Q: The target is a DUF4166 domain-containing protein from Xanthomonadales.

Target sequence: MFPRAAGDGFADLPPSVRALHLRQGRQRYAGQVEVERGKGWLARLFAAATRLPPAGRGPLLVEIDADARGERWVRHIGGRRMPSRLWFRDGLLCEQLGLARFGFRLDVEGGALAWRVARVHALGIPLPLSWFGEVRARESEQDGRYRFDVRAVLPGVGLLVHYRGWLDVG

Starting minibinder: SKEMKEFLKKFLAAQWVRENGDGLTLEEAFEAFLEAVGGLTEEQKEELYEIFRDAYEWVKANR

Here is the predicted structure of the unmutated complex.
Amino acid sequence: MFPRAAGDGFADLPPSVRALHLRQGRQRYAGQVEVERGKGWLARLFAAATRLPPAGRGPLLVEIDADARGERWVRHIGGRRMPSRLWFRDGLLCEQLGLARFGFRLDVEGGALAWRVARVHALGIPLPLSWFGEVRARESEQDGRYRFDVRAVLPGVGLLVHYRGWLDVG
Amino acid sequence: SKEMKEFLKKFLAAQWVRENGDGLTLEEAFEAFLEAVGGLTEEQKEELYEIFRDAYEWVKANR
């Protein structure tokens, strides 16, 4: 599904990024993550509602079960289990995260895979895209390691969460 | 915008209830929710009640 979502540029991605997104079946990847959390009371509400791990650095384990229909991801940070489901539909990489459903457009930029929000539904209704202009993810490779950077900022609220780190994709 | 913040509060309350509210009454869930967020003023707690009730009922209806 990722080659279709990223298009012709997928072949230009670094080896670790391609490998992670081409493997099928059940895979486990260990690494490290640094978590930054927003400070306002809405950011605290976000952290409580989504069970964010504490701010700081720590070990990361990612489980991916990929097949022809889609992928199931489980991220383990600070003893917290954070599942999501991914699939490809209508030119978008879709992700279900709790009560929110995202459609992402993927682009390849300078050897990195960039995720941009193209569609959001929550509580059964579509949301204005303008709320999510600062919600994005980026995947790359540094020193032979898969790198990720996921950042969510909302207008008038500020930072909700920023995750960055690496996985050993062997 | 004010509309985004109000929706965000309801969405996050509903998300919390879905994950943590099973088997709780509205009042039990609301108290647990306020404790989980922490650091709220009494005015903020009062402002959240109607939003939380709406979210709780939404989750019950859509579970």

A: Every structure and effect on binding discussed here is computed, not measured.

Q: The first trial changes binder glutamate 19 to asparagine. Where does that stand relative to the start?

A: Ahead in predicted binding, so it becomes the working design. Glu19, on helix 1, only grazes target Arg51. Asn19 hydrogen-bonds to the backbone of target Ala49 and, through its own backbone, to Arg51, while binder Gln15 gains packing against target Leu99. A short, neutral amide seems to suit this spot.

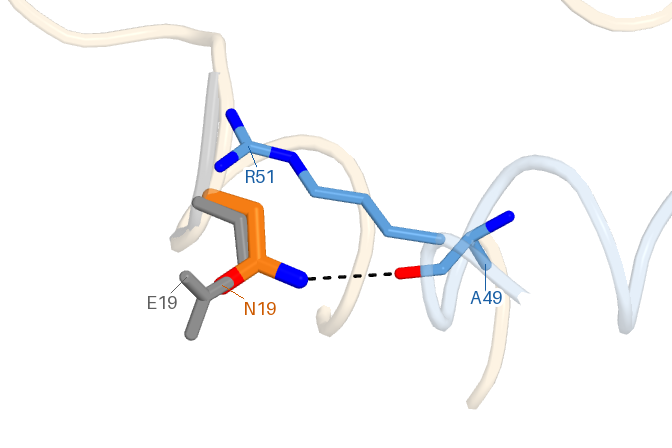
Glutamate 19 to asparagine beside target Ala49 and Arg51, with the old side chain gray, the new one orange and target residues blue. In every panel, a dashed line is a polar contact in that particular model; the discussion ignores those that don't recur across predictions.

Q: Would methionine 4 to leucine make the binder better?

A: Probably not; predicted binding looks unchanged. Either helix 1 side chain rests against target Trp131, Leu154 and Pro155, suggesting that a similarly sized hydrophobic residue can do the job. Met4 stays.

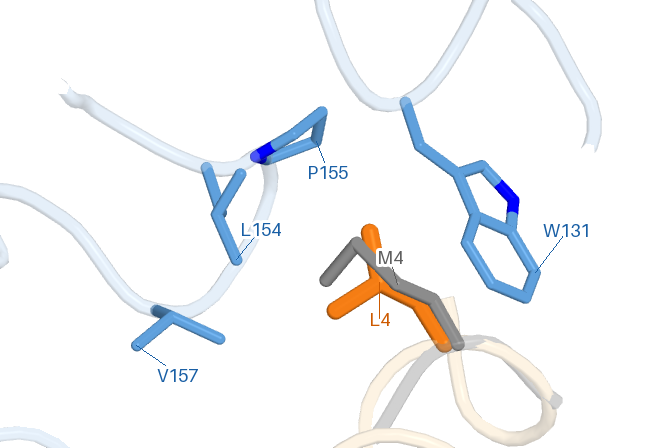
Methionine 4 to leucine, with target Trp131, Leu154 and Pro155.

Q: Will methionine 4 to tryptophan, tryptophan 16 to phenylalanine and leucine 40 to aspartate let it engage more strongly?

A: No, far less strongly, by prediction. Binder Trp4 keeps target Trp131 and Leu154 and hydrogen-bonds to Pro155's backbone, but binder Phe7 loses target Ile125 and Trp131. Phe16 meets target Ala48 as well as Ala49. In the binder's loop, Asp40 gives up leucine's contact with target Trp41. Crowding and lost hydrophobic cover could both contribute.

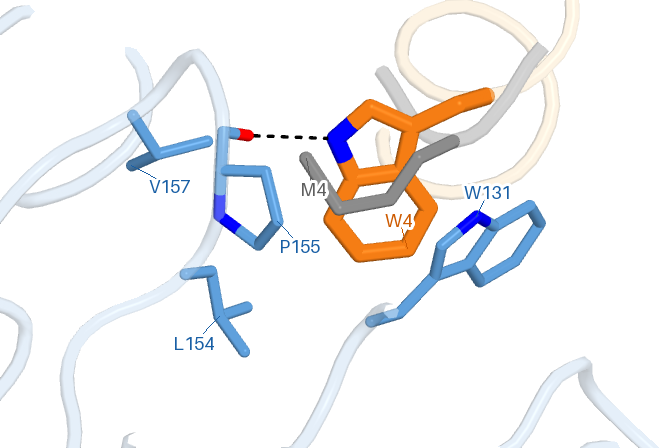
Methionine 4 to tryptophan, with target Trp131, Leu154 and Pro155.

Q: True or false: leucine 8 to isoleucine, alanine 14 to isoleucine and glutamine 44 to serine would favor binding.

A: False; they are predicted to disfavor it. Binder Leu8 sits against target Leu154, which Ile8 only brushes, and on helix 3, Ser44 loses glutamine's contact with target Trp41. Ile14 reaches target Leu123 better than alanine does, but binder Phe7 loses that residue. The cost may be shared among the mutations.

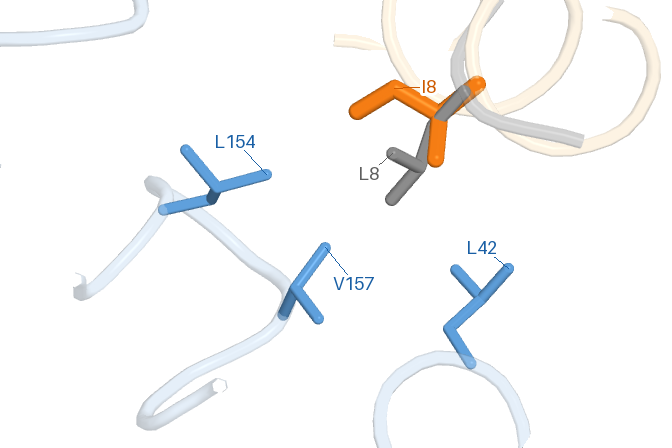
Leucine 8 to isoleucine, with target Leu42, Leu154 and Val157.

Q: How's binding affected by phenylalanine 33 to leucine?

A: It isn't, really, in the prediction. Both residues pack from binder helix 2 onto target Leu45, so the aromatic ring appears dispensable. The working design keeps Phe33.

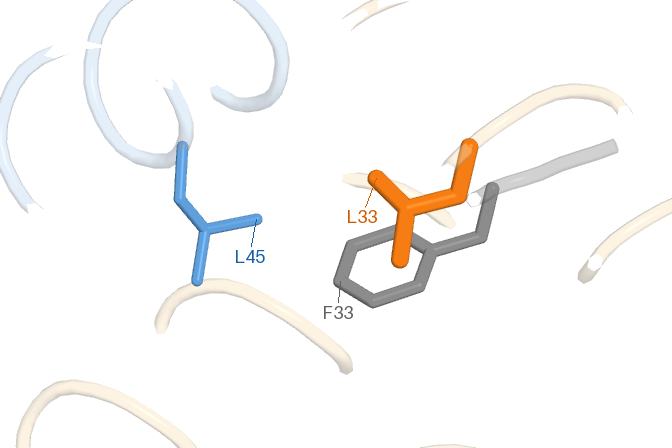
Phenylalanine 33 to leucine, with target Leu45.

Q: Where does leucine 8 to phenylalanine stand against the working design?

A: Level in predicted binding, so it isn't adopted. The ring keeps target Leu154 and also reaches Phe46, Val157 and Leu160. That hydrophobic patch apparently has room, though the contacts don't explain why filling it brings no gain.

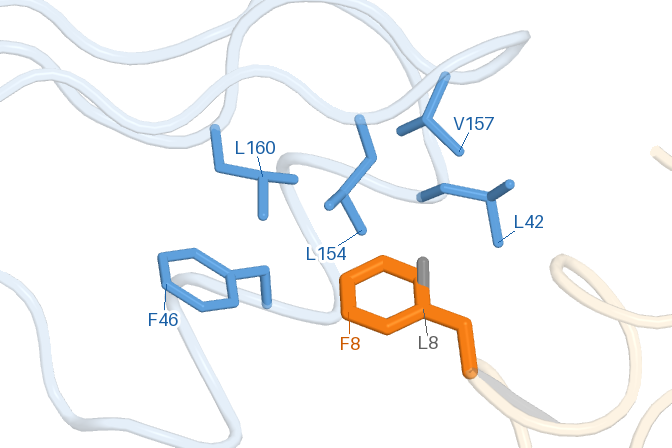
Leucine 8 to phenylalanine, with target Phe46, Leu154, Val157 and Leu160.

Q: Would methionine 4 to isoleucine, glutamine 15 to methionine and leucine 48 to phenylalanine improve the binder?

A: Probably not; the prediction is far worse. Ile4 keeps methionine's partners, and Phe48 on helix 3 touches target Leu45 as well as Trp41. Met15 still packs, but its side chain cannot make glutamine's hydrogen bond to the backbone of target Leu99. Binder Lys5 also loses its bond to target Gly156. Those polar losses may matter, though no mutation is isolated.

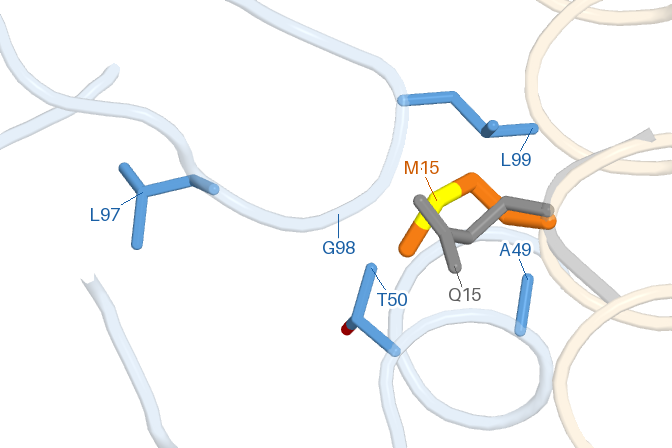
Glutamine 15 to methionine, with target Ala49, Gly98 and Leu99.

Q: Will glutamate 3 to glycine, leucine 12 to methionine and leucine 48 to glutamate strengthen binding?

A: No, it is expected to be much weaker. Gly3 loses a marginal contact with target Trp131, and Met12 keeps target Leu45 and Phe46 but loses Ala49. Glu48 still lies against target Trp41, putting a charge where leucine was. That mismatch could hurt, as could glycine loosening helix 1.

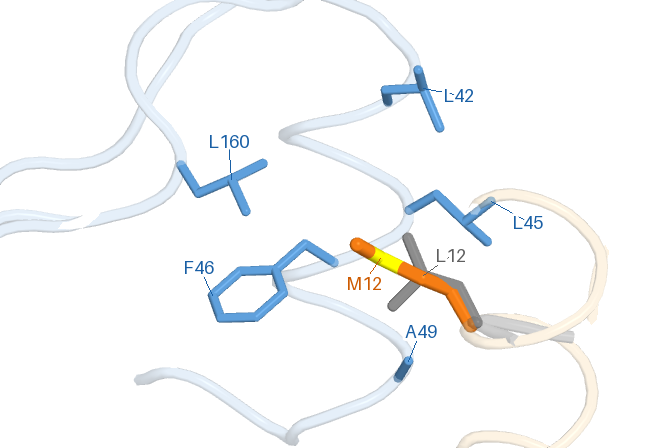
Leucine 12 to methionine, with target Leu45, Phe46 and Ala49.

Q: True or false: serine 1 to lysine, arginine 18 to proline and glycine 39 to alanine would favor binding.

A: False; predicted binding is far worse, and the variant can't be placed reliably on the target. In the working design, Ser1 skims target Trp131 and Pro155, Arg18 leans on target Leu99, and Gly39's backbone bonds to target Arg44. Proline may disrupt helix 1 and alanine may strain the loop, but there are no dependable new contacts to check.

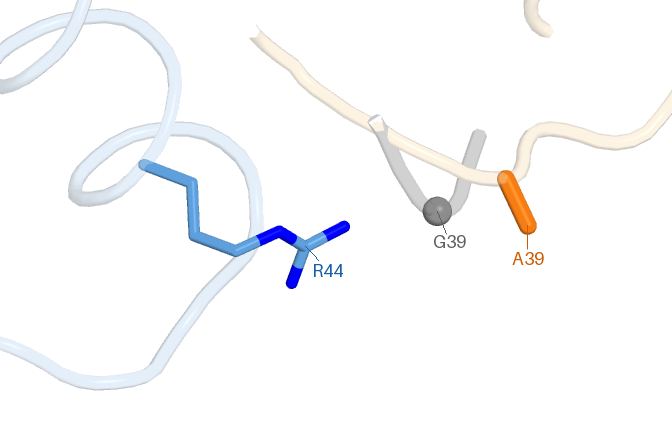
Glycine 39 to alanine near target Arg44, with the variant laid onto the working design's pose.

Q: How's binding affected by valine 37 to alanine?

A: Hardly at all, as modelled. The smaller helix 2 residue keeps target Leu45 but lets go of Arg44. Binder Leu48 now meets target Leu45 too, perhaps compensating. Val37 stays.

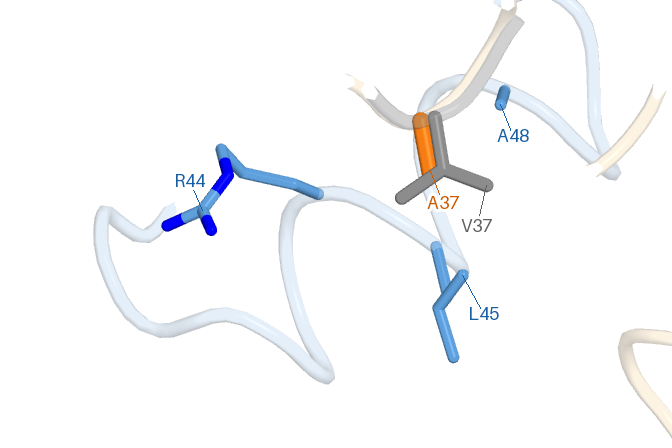
Valine 37 to alanine, with target Arg44, Leu45 and Ala48.

Q: Where does a trial with phenylalanine 11 to glutamate, leucine 12 to isoleucine and alanine 14 to methionine stand?

A: Far behind the working design in predicted binding. Binder Phe11 nestles among target Leu99, Ala100, Ala122 and Leu123, which Glu11 scarcely reaches. Ile12 keeps leucine's partners, and Met14 gains target Leu123 as binder Phe7 loses it. Swapping a ring for a charge at a nonpolar patch is a plausible cause, though untested alone.

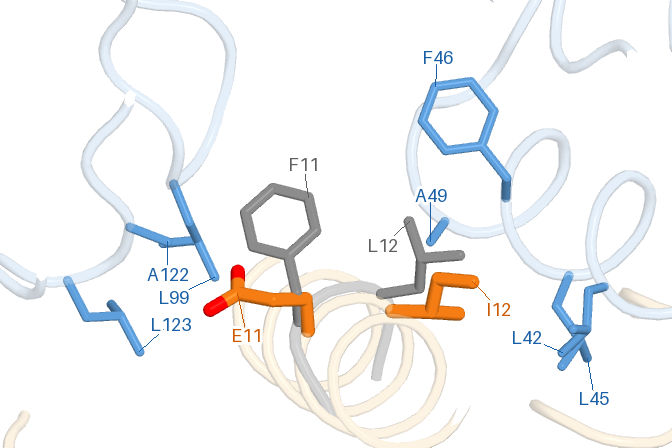
Leucine 12 to isoleucine and phenylalanine 11 to glutamate, with target Leu45, Phe46, Leu99 and Leu123.

Q: Would arginine 18 to lysine, leucine 24 to methionine and glutamate 27 to aspartate make it better?

A: Probably not; the prediction is about the same, and none is kept. Lysine rests on target Leu99 as arginine does, presumably using its hydrocarbon stem. Binder positions 24 and 27 have no lasting target contact before or after.

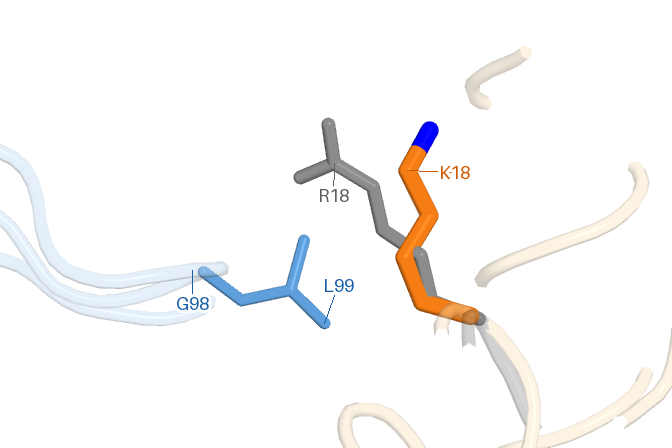
Arginine 18 to lysine, with target Gly98 and Leu99.

Q: Will asparagine 19 to glutamine, valine 37 to glutamate and leucine 40 to phenylalanine let it hold on more strongly?

A: No, far less strongly, as computed. Gln19 still hydrogen-bonds to target Ala49 and Arg51. However, Glu37 trades target Arg44 and Leu45 for Ala48, and Phe40 only grazes target Trp41, which leucine covers. Poorer packing along that target helix may explain the drop.

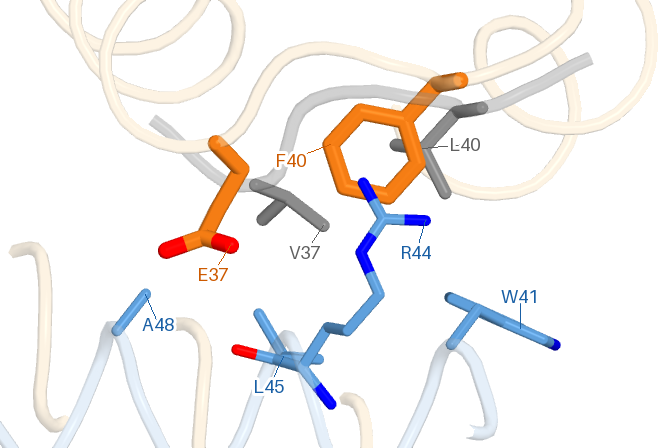
Valine 37 to glutamate and leucine 40 to phenylalanine, with target Trp41, Arg44, Leu45 and Ala48.

Q: True or false: phenylalanine 7 to tyrosine, arginine 18 to isoleucine and leucine 48 to methionine would favor binding.

A: False; predicted binding is essentially unaffected, so the working design stands. Tyr7 keeps target Ala122, Ile125, Leu127 and Trp131, losing Leu123 but adding a hydrogen bond to Ala122's backbone, perhaps an even trade. Binder Ile18 and Met48 preserve the contacts with target Leu99 and Trp41, respectively.

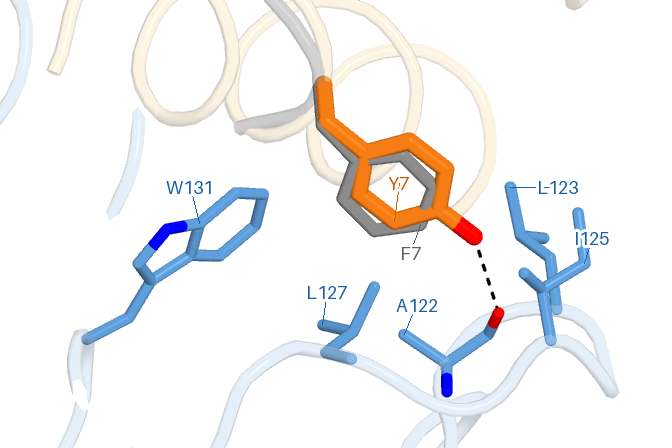
Phenylalanine 7 to tyrosine, with target Ala122, Leu123, Ile125, Leu127 and Trp131.

Q: How's binding affected by methionine 4 to glutamine?

A: Very negatively, in the prediction. Gln4 keeps target Trp131 but loses Leu154 and Pro155. Here a single mutation is responsible. Since glutamine is close to methionine in size and leucine is tolerated, polarity is the likely problem.

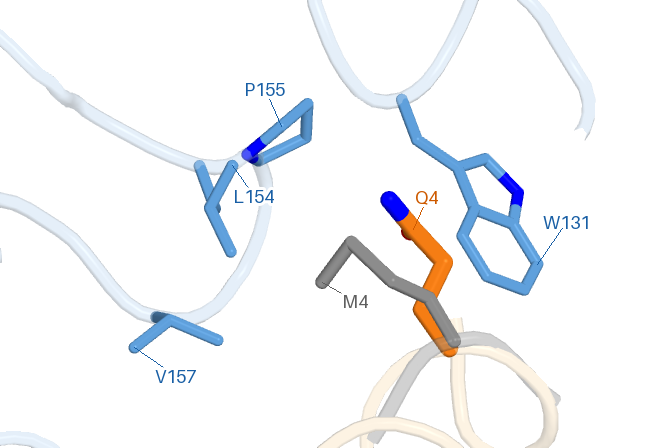
Methionine 4 to glutamine, with target Trp131, Leu154 and Pro155.

Q: Where do arginine 18 to lysine, asparagine 19 to aspartate and leucine 48 to phenylalanine leave the binder?

A: Behind the working design in predicted binding. Asp19 loses the hydrogen bonds to target Ala49 and Arg51, while Lys18 keeps target Leu99 and Phe48 adds target Leu45 to Trp41. Aspartate lacks the amide donor for a backbone carbonyl, which may explain it, but a cost from Phe48 can't be excluded.

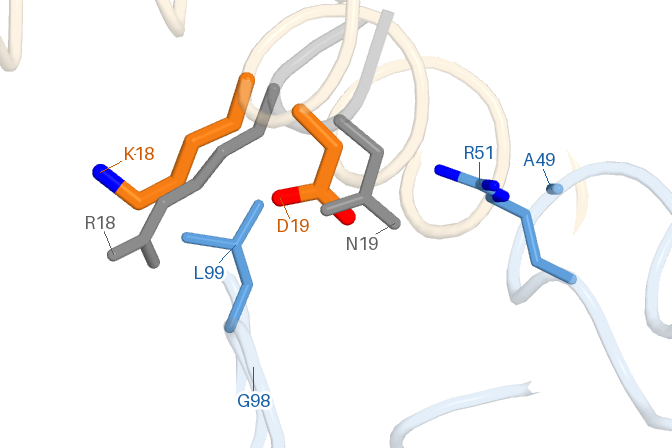
Asparagine 19 to aspartate and arginine 18 to lysine, with target Ala49, Arg51 and Leu99.

Q: Would leucine 8 to phenylalanine, leucine 12 to valine and asparagine 20 to aspartate make the binder better?

A: Probably, yes; predicted binding improves, and all three enter the working design. Phe8 extends from target Leu154 to Leu42, Phe46, Val157 and Leu160. Val12 keeps target Leu45 and Phe46 but releases Ala49. Asp20 turns a hydrogen bond with target Arg51 into a salt bridge, while binder Lys5 loses its bond to target Gly156. Phe8 alone makes no difference, so the gain may come from the charge pair, from valine making room for the ring one turn away, or both.

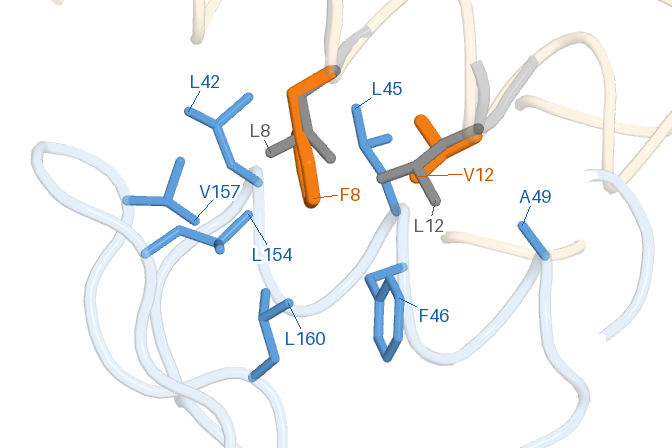
Leucine 8 to phenylalanine and leucine 12 to valine, with target Leu42, Leu45, Phe46, Leu154, Val157 and Leu160.

Q: Will methionine 4 to leucine, valine 37 to alanine and glutamate 57 to asparagine let this new working design engage more strongly?

A: No, about as strongly, by prediction, so none is kept. Leu4 retains target Trp131, Leu154 and Pro155, and Ala37 keeps target Leu45 while losing Arg44, echoing their separate trials. Neither residue at binder position 57 makes a stable target contact.

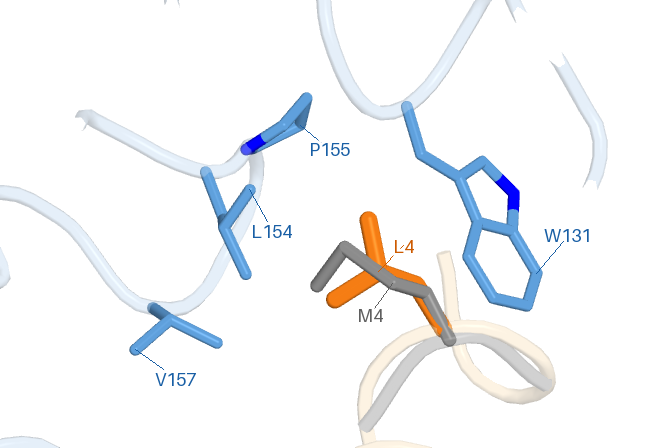
Methionine 4 to leucine, with target Trp131, Leu154, Pro155 and Val157.

Q: Which design is best overall?

A: The one combining leucine 8 to phenylalanine, leucine 12 to valine, glutamate 19 to asparagine and asparagine 20 to aspartate. It is predicted to bind better than the start, with a confidently modelled interface.

Final sequence: SKEMKEFFKKFVAAQWVRNDGDGLTLEEAFEAFLEAVGGLTEEQKEELYEIFRDAYEWVKANR

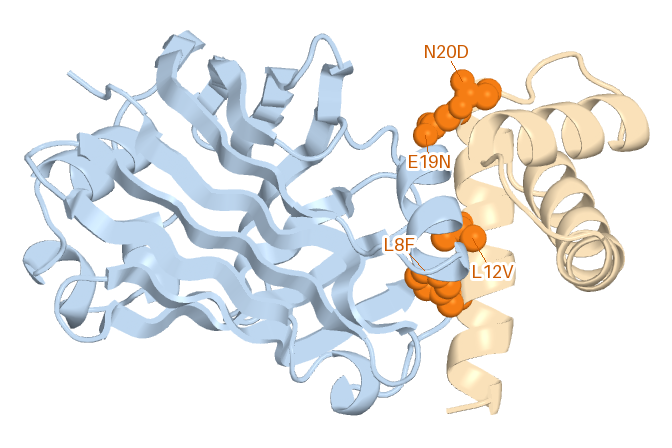
The whole final complex, with the target pale blue, the binder pale orange and side chains that differ from the start as orange spheres.

Q: What does this target want from a binder?

A: The predictions favor a hydrophobic face on helix 1: methionine or leucine at 4, an aromatic ring at 7, Phe11, and Phe8 alongside Val12. Polar contacts complete it, with binder Gln15 and Asn19 bonding to the target backbone and Asp20 pairing with target Arg51. Of the adopted mutations, only Asn19 is shown to help alone. Nonpolar residues at binder positions 33, 37, 40 and 48 cover target Trp41 and Leu45, and 33 and 37 can be smaller.

The clearest thing to avoid is polar glutamine at binder position 4. With less certainty, because they come in combinations, the predictions also disfavor tryptophan at 4, acidic residues at 11, 19, 37, 40 or 48, losing the amide at 15, and glycine or proline within helix 1.